Designing an antibody against a bacterial asparaginase

The target is a bacterial asparaginase, or possibly one domain of it. The binder, an antibody Fv, meets it along a helix and a neighboring stretch of strand and loop.

Target sequence: MRRIILITTGGTIEKTYDESTGELANRHSIVRKMLGRLRLEDTEVSILELMHKDSLLLTPFDRAKVVDVVRTFGAEDTAGETTGIVVLHGTDTLHETGELLFSSIPSPQLPIVLTGALRPYEMKKSDALQNLTEAIFAAGLLSPGVYCVAHGRVLPFPGVVKDRARGTFVRS

Starting antibody: VH: QVQLQESGPELVKPGASVKISCKASGYTKFISFSSWVKQSNGKSLEWIGIIVPRSGMTNYNQKFKGKATLTVDQASSTAYMQLNSLTSEDSAVYYCVREFISDEFKEYWGQGTTLTVSS VL: DIVLTQSPSSIYASLGERVTLTCKASQDVSFYLNWFQQKPGKSPKTLIYRAENLYDGVPSRFSGGGSGQDYSLTISSLEFEDIGIYYCLQDQDVPWTFGGGTRLEIK

The target's helix presents Phe61, Ala64, Lys65, Asp68, Val69, Arg71, Thr72 and Phe73. The strand and loop run from Leu48 to Lys53, and Arg27 lies on a separate loop. Numbering is sequential along each chain and follows no antibody convention. Nothing here has been tested in the laboratory: the structures and all effects on binding are a model's predictions. Each trial edits the template, the best design so far, and is compared with it.

What does heavy-chain I31H do in CDR-H1, where the isoleucine rests against the target's Asp68, Val69 and Thr72?

It is predicted to improve binding and enters the template. The histidine makes no lasting contact, but heavy-chain Phe33, Pro53 and Ile101 gain contacts with the target's Val69, Asp68 and Thr72, respectively, while salt bridges to its Glu76 and Arg27 disappear. Removing the branched side chain may let these neighbors settle against the helix.

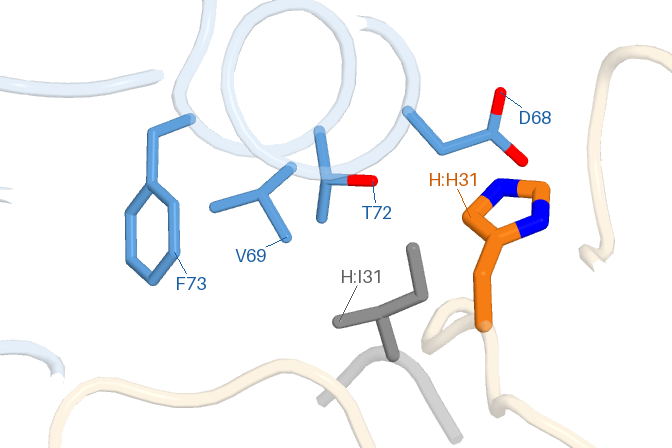
Heavy-chain I31H, with the old side chain in gray, the new one in orange, and target Asp68, Val69, Thr72 and Phe73 in blue. Each close-up shows one of several predicted models, with close polar atoms joined by dashes; some don't hold up in repeat predictions, and the text doesn't count them.

How does light-chain F31D fare, replacing a CDR-L1 ring that lies against target Arg27?

The design outperforms in silico and becomes the template. The aspartate only grazes Arg27. Heavy-chain Phe105 takes over from heavy-chain Phe33 on target Val69, light-chain Ser30 reaches target His52, and a hydrogen bond to target Lys53 is lost. A negative charge may suit the arginine's surroundings, although no salt bridge appears.

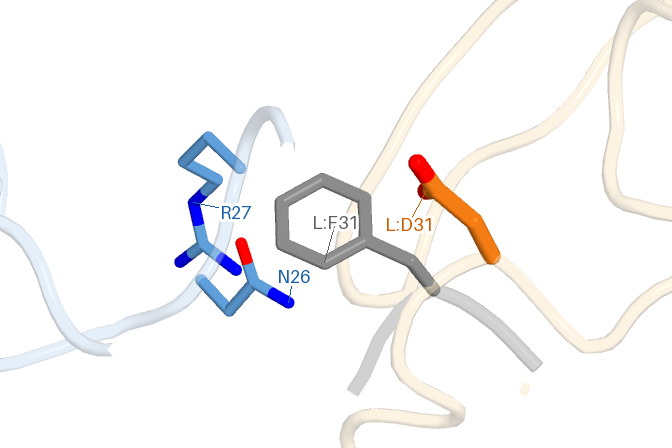
Light-chain F31D beside target Asn26 and Arg27.

What about heavy-chain R54L+S102F+E104P? In CDR-H2, Arg54 touches target Asp68 and the like-charged Arg71. In CDR-H3, Ser102 brushes target Thr72 and Phe73, and Glu104 has no stable partner.

The combination is computed to be unfavorable and is dropped. Leu54 keeps the arginine's contacts without the charge clash, Phe102 finds no consistent contact, and Pro104 meets target Leu48. Heavy-chain Phe105 leaves target Val69, so CDR-H3 may be disturbed, but no single edit can be blamed.

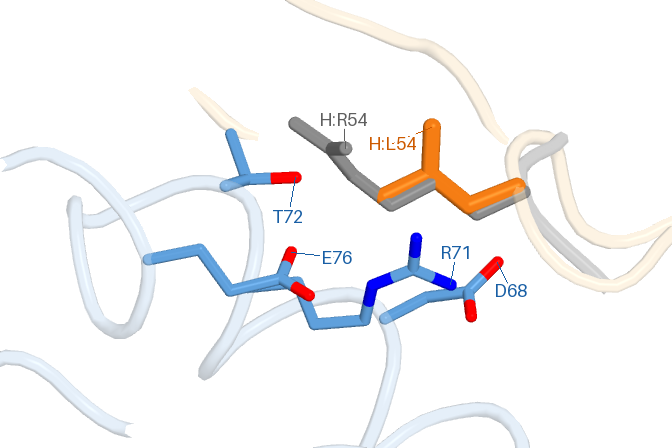
Heavy-chain R54L with target Asp68, Arg71, Thr72 and Glu76.

Light-chain Tyr32 in CDR-L1 hydrogen-bonds to the backbone of target Glu49 and Met51 and leans on Met51 and His52. What follows from Y32W?

Predicted binding is about the same, and the template keeps tyrosine. Tryptophan loses the hydrogen bonds but covers the target from Glu49 through His52, so broader packing may offset the lost polar contacts.

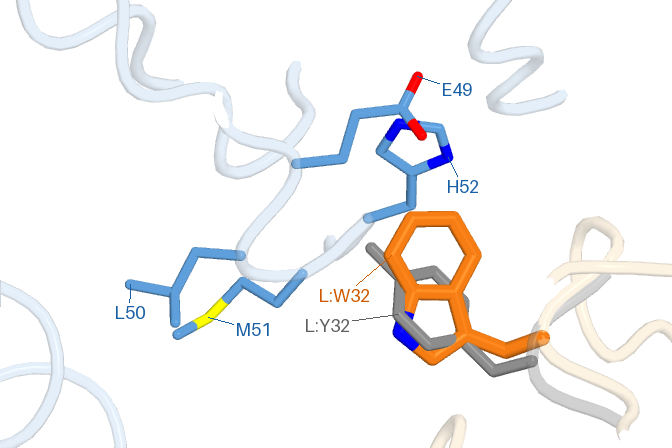
Light-chain Y32W against target Glu49, Leu50, Met51 and His52.

What happens with heavy-chain F33T, at a CDR-H1 ring that sits against target Leu50 and Lys65?

The design is predicted to bind far worse and is discarded. Threonine touches Lys65 but not Leu50, and the antibody shifts, giving up several contacts along the helix. The short side chain probably cannot span the gap between the target's helix and loop.

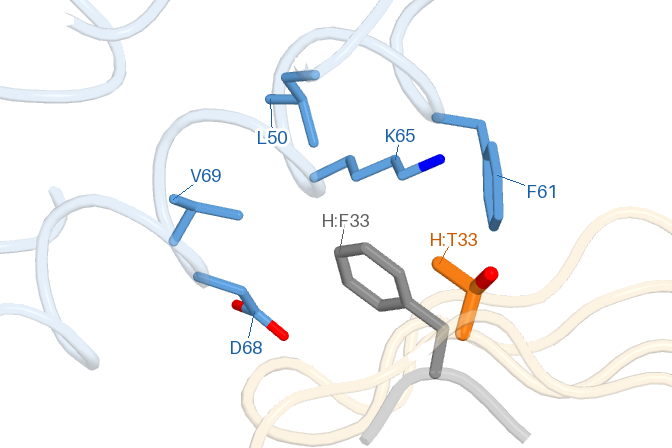
Heavy-chain F33T among target Leu50, Phe61, Lys65, Asp68 and Val69.

Light-chain Asp28 in CDR-L1 forms a salt bridge with target Arg27. What is the effect of D28A?

The edit is computed to be roughly neutral and is not kept. Alanine makes no persistent contact, which suggests that the bridge adds little, as is common for ion pairs exposed to water.

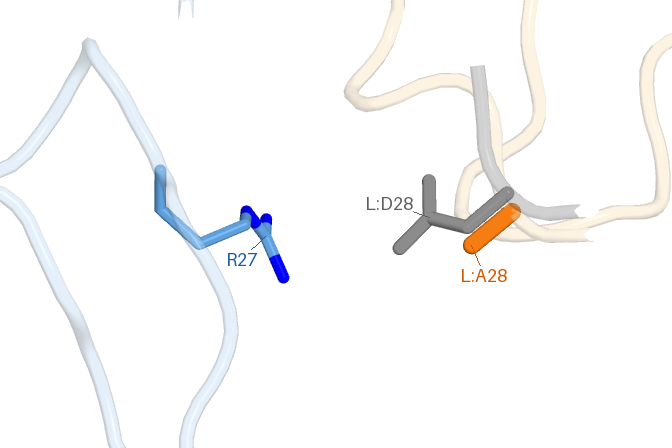
Light-chain D28A near target Arg27.

How does heavy-chain H31W+I50G+N59V compare? His31 only skims target Thr72, while Ile50 and Asn59 in CDR-H2 both press on target Phe61.

It is far inferior by the score, so the template stands. Trp31 just brushes target Asp68, Gly50 hardly reaches Phe61, and Val59 stays against that ring. The antibody shifts and loses contacts with target Glu49 and Leu50. Glycine may remove hydrophobic support for Phe61, or tryptophan may crowd the helix; this trial cannot separate the causes.

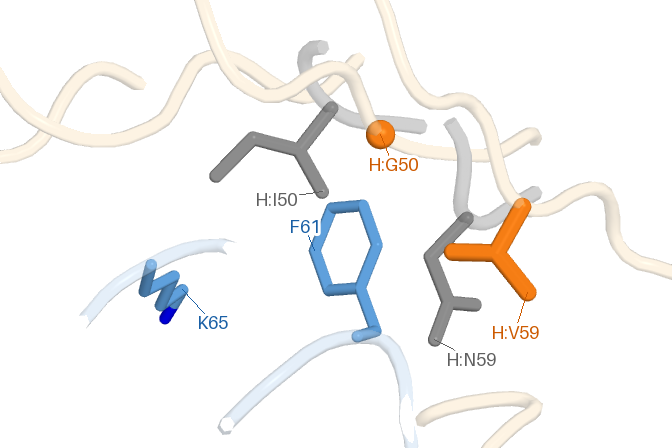
Heavy-chain I50G+N59V with target Phe61 and Lys65.

What if heavy-chain F33W enlarges the ring that touches target Leu50 and Lys65?

The two designs are about level in silico, and phenylalanine stays. Tryptophan holds both contacts, reaches target Val69 and hydrogen-bonds to target Asp68, while CDR-H2 rearranges its contacts with that aspartate. A large aromatic side chain seems to be what matters, and the extra hydrogen bond brings no evident net gain.

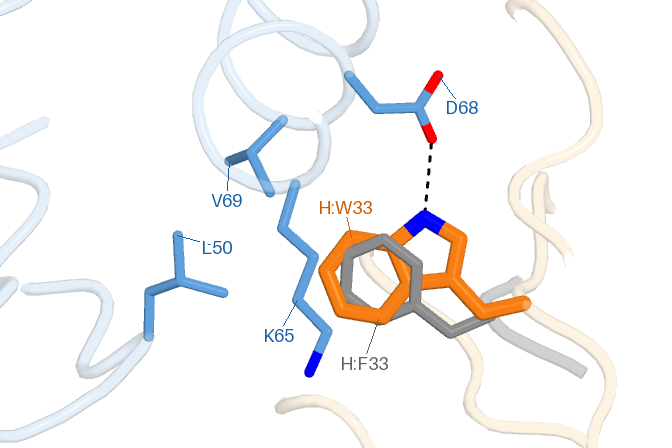
Heavy-chain F33W with target Leu50, Lys65, Asp68 and Val69.

Heavy-chain Ile101 in CDR-H3 lies on target Val69, Thr72 and Phe73. What does I101V change?

Computed binding hardly moves, and the template is unchanged. Valine lets go of Thr72 but still touches Val69 and Phe73, which suggests that these hydrophobic contacts suffice.

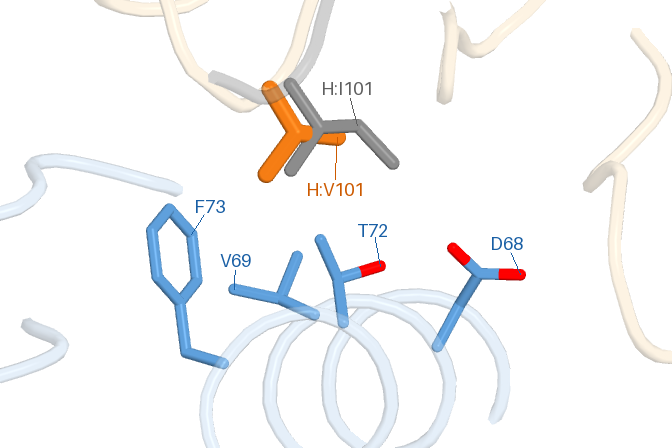
Heavy-chain I101V beside target Asp68, Val69, Thr72 and Phe73.

What comes of heavy-chain F33D, which puts a negative charge where the ring meets target Leu50 and Lys65?

It is predicted to impair binding severely and is set aside. Aspartate forms a salt bridge with Lys65 but loses Leu50. The antibody shifts, and heavy-chain Ile101 and Phe105 both leave target Val69. As with threonine, the missing bulk is the likely cause, and an ion pair does not seem to replace it.

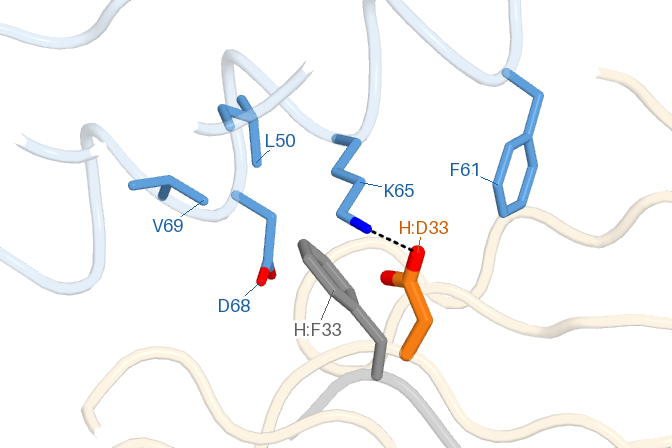
Heavy-chain F33D among target Leu50, Phe61, Lys65, Asp68 and Val69.

And heavy-chain S102T, where the serine makes only glancing contact with target Thr72 and Phe73?

It is about equal by the score, so serine remains. Threonine settles against Phe73, presumably through its added methyl group, but that contact appears too small to matter.

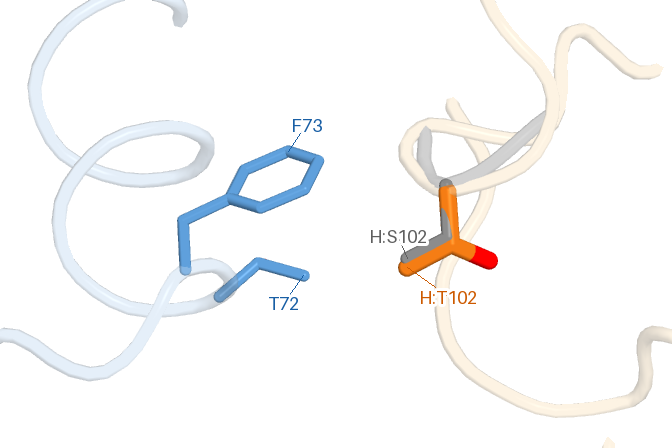
Heavy-chain S102T beside target Thr72 and Phe73.

How does heavy-chain P53E+T58V fare together with light-chain R50G? In CDR-H2, Pro53 rests on target Asp68 and Thr58 grazes target Phe61. In CDR-L2, Arg50 forms a salt bridge with target Glu49.

The design underperforms by a wide margin in silico, and none of the edits is kept. The antibody cannot be placed reliably on the target, so there are no new contacts to explain the result. Repulsion between Glu53 and target Asp68, or loss of the salt bridge, could contribute.

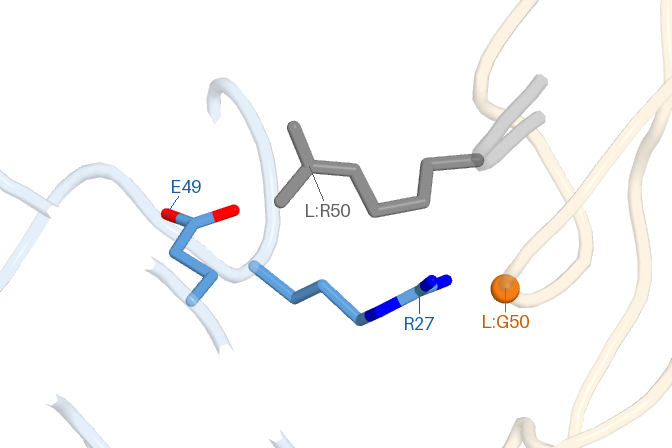
Light-chain R50G with target Arg27 and Glu49.

What happens when heavy-chain V52L+R54L joins light-chain S30H? In CDR-H2, Val52 touches target Phe61 and Asp68, and Arg54 lies against target Asp68 and Arg71. In CDR-L1, Ser30 meets target His52.

The design is predicted to bind better and becomes the template. Leu52 covers target Phe61, Ala64 and Lys65, while Leu54 and His30 keep their predecessors' contacts. Heavy-chain Phe33 regains target Val69, and the backbone of heavy-chain Ser55 hydrogen-bonds to target Asp68. Fuller packing on the helix and relief of the charge clash may both help, but R54L also belongs to an earlier unfavorable combination, and no edit can be credited alone.

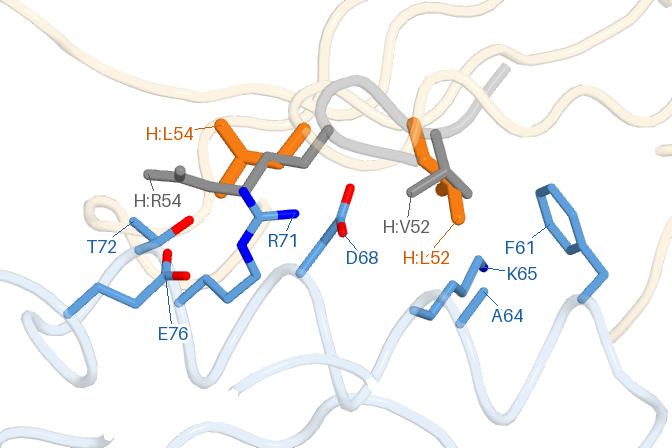
Heavy-chain V52L+R54L along target Phe61, Ala64, Lys65, Asp68 and Arg71.

Heavy-chain Leu52 now sits on target Phe61, Ala64 and Lys65. What does L52I do?

It is computed to be unfavorable, so leucine stays. Isoleucine keeps those contacts and adds target Asp68, but heavy-chain Phe33 loses target Val69 and heavy-chain Pro53 loses target Asp68. Branching close to the backbone, which valine shares, may keep these neighbors from seating together.

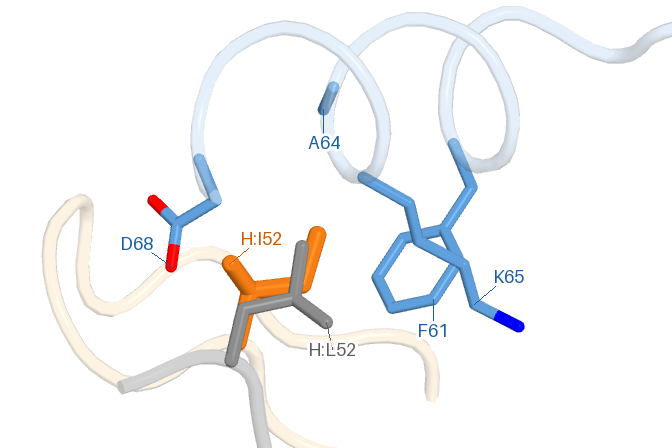
Heavy-chain L52I with target Phe61, Ala64, Lys65 and Asp68.

The best design overall carries heavy-chain I31H+V52L+R54L and light-chain S30H+F31D. It is predicted to bind far better than the starting antibody, with a confidently modelled interface.

Final antibody: VH: QVQLQESGPELVKPGASVKISCKASGYTKFHSFSSWVKQSNGKSLEWIGIILPLSGMTNYNQKFKGKATLTVDQASSTAYMQLNSLTSEDSAVYYCVREFISDEFKEYWGQGTTLTVSS VL: DIVLTQSPSSIYASLGERVTLTCKASQDVHDYLNWFQQKPGKSPKTLIYRAENLYDGVPSRFSGGGSGQDYSLTISSLEFEDIGIYYCLQDQDVPWTFGGGTRLEIK

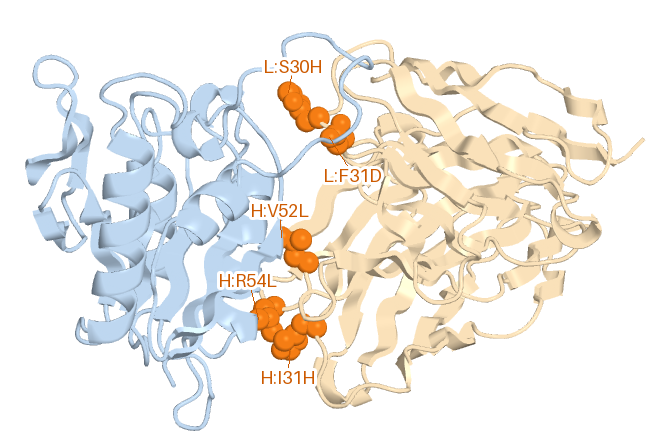
The final complex, with the target in pale blue, the antibody in pale orange, and side chains that differ from the start as orange spheres.

What does this target want from a binder?

The predictions favor a large aromatic side chain at heavy-chain position 33, spanning target Leu50 and Lys65. Along the helix, they favor leucine over isoleucine at heavy-chain 52, histidine over isoleucine at heavy-chain 31, and either isoleucine or valine at heavy-chain 101. The best design also covers target Phe61 with heavy-chain Ile50 and places an uncharged heavy-chain Leu54 beside target Arg71.

On the light chain, the predictions accept tyrosine or tryptophan at position 32 and prefer aspartate to phenylalanine at 31. They most clearly disfavor small polar or acidic residues at heavy-chain 33. Glycine at position 50 of either chain and glutamate at heavy-chain 53 also look risky, though that evidence comes only from combined edits.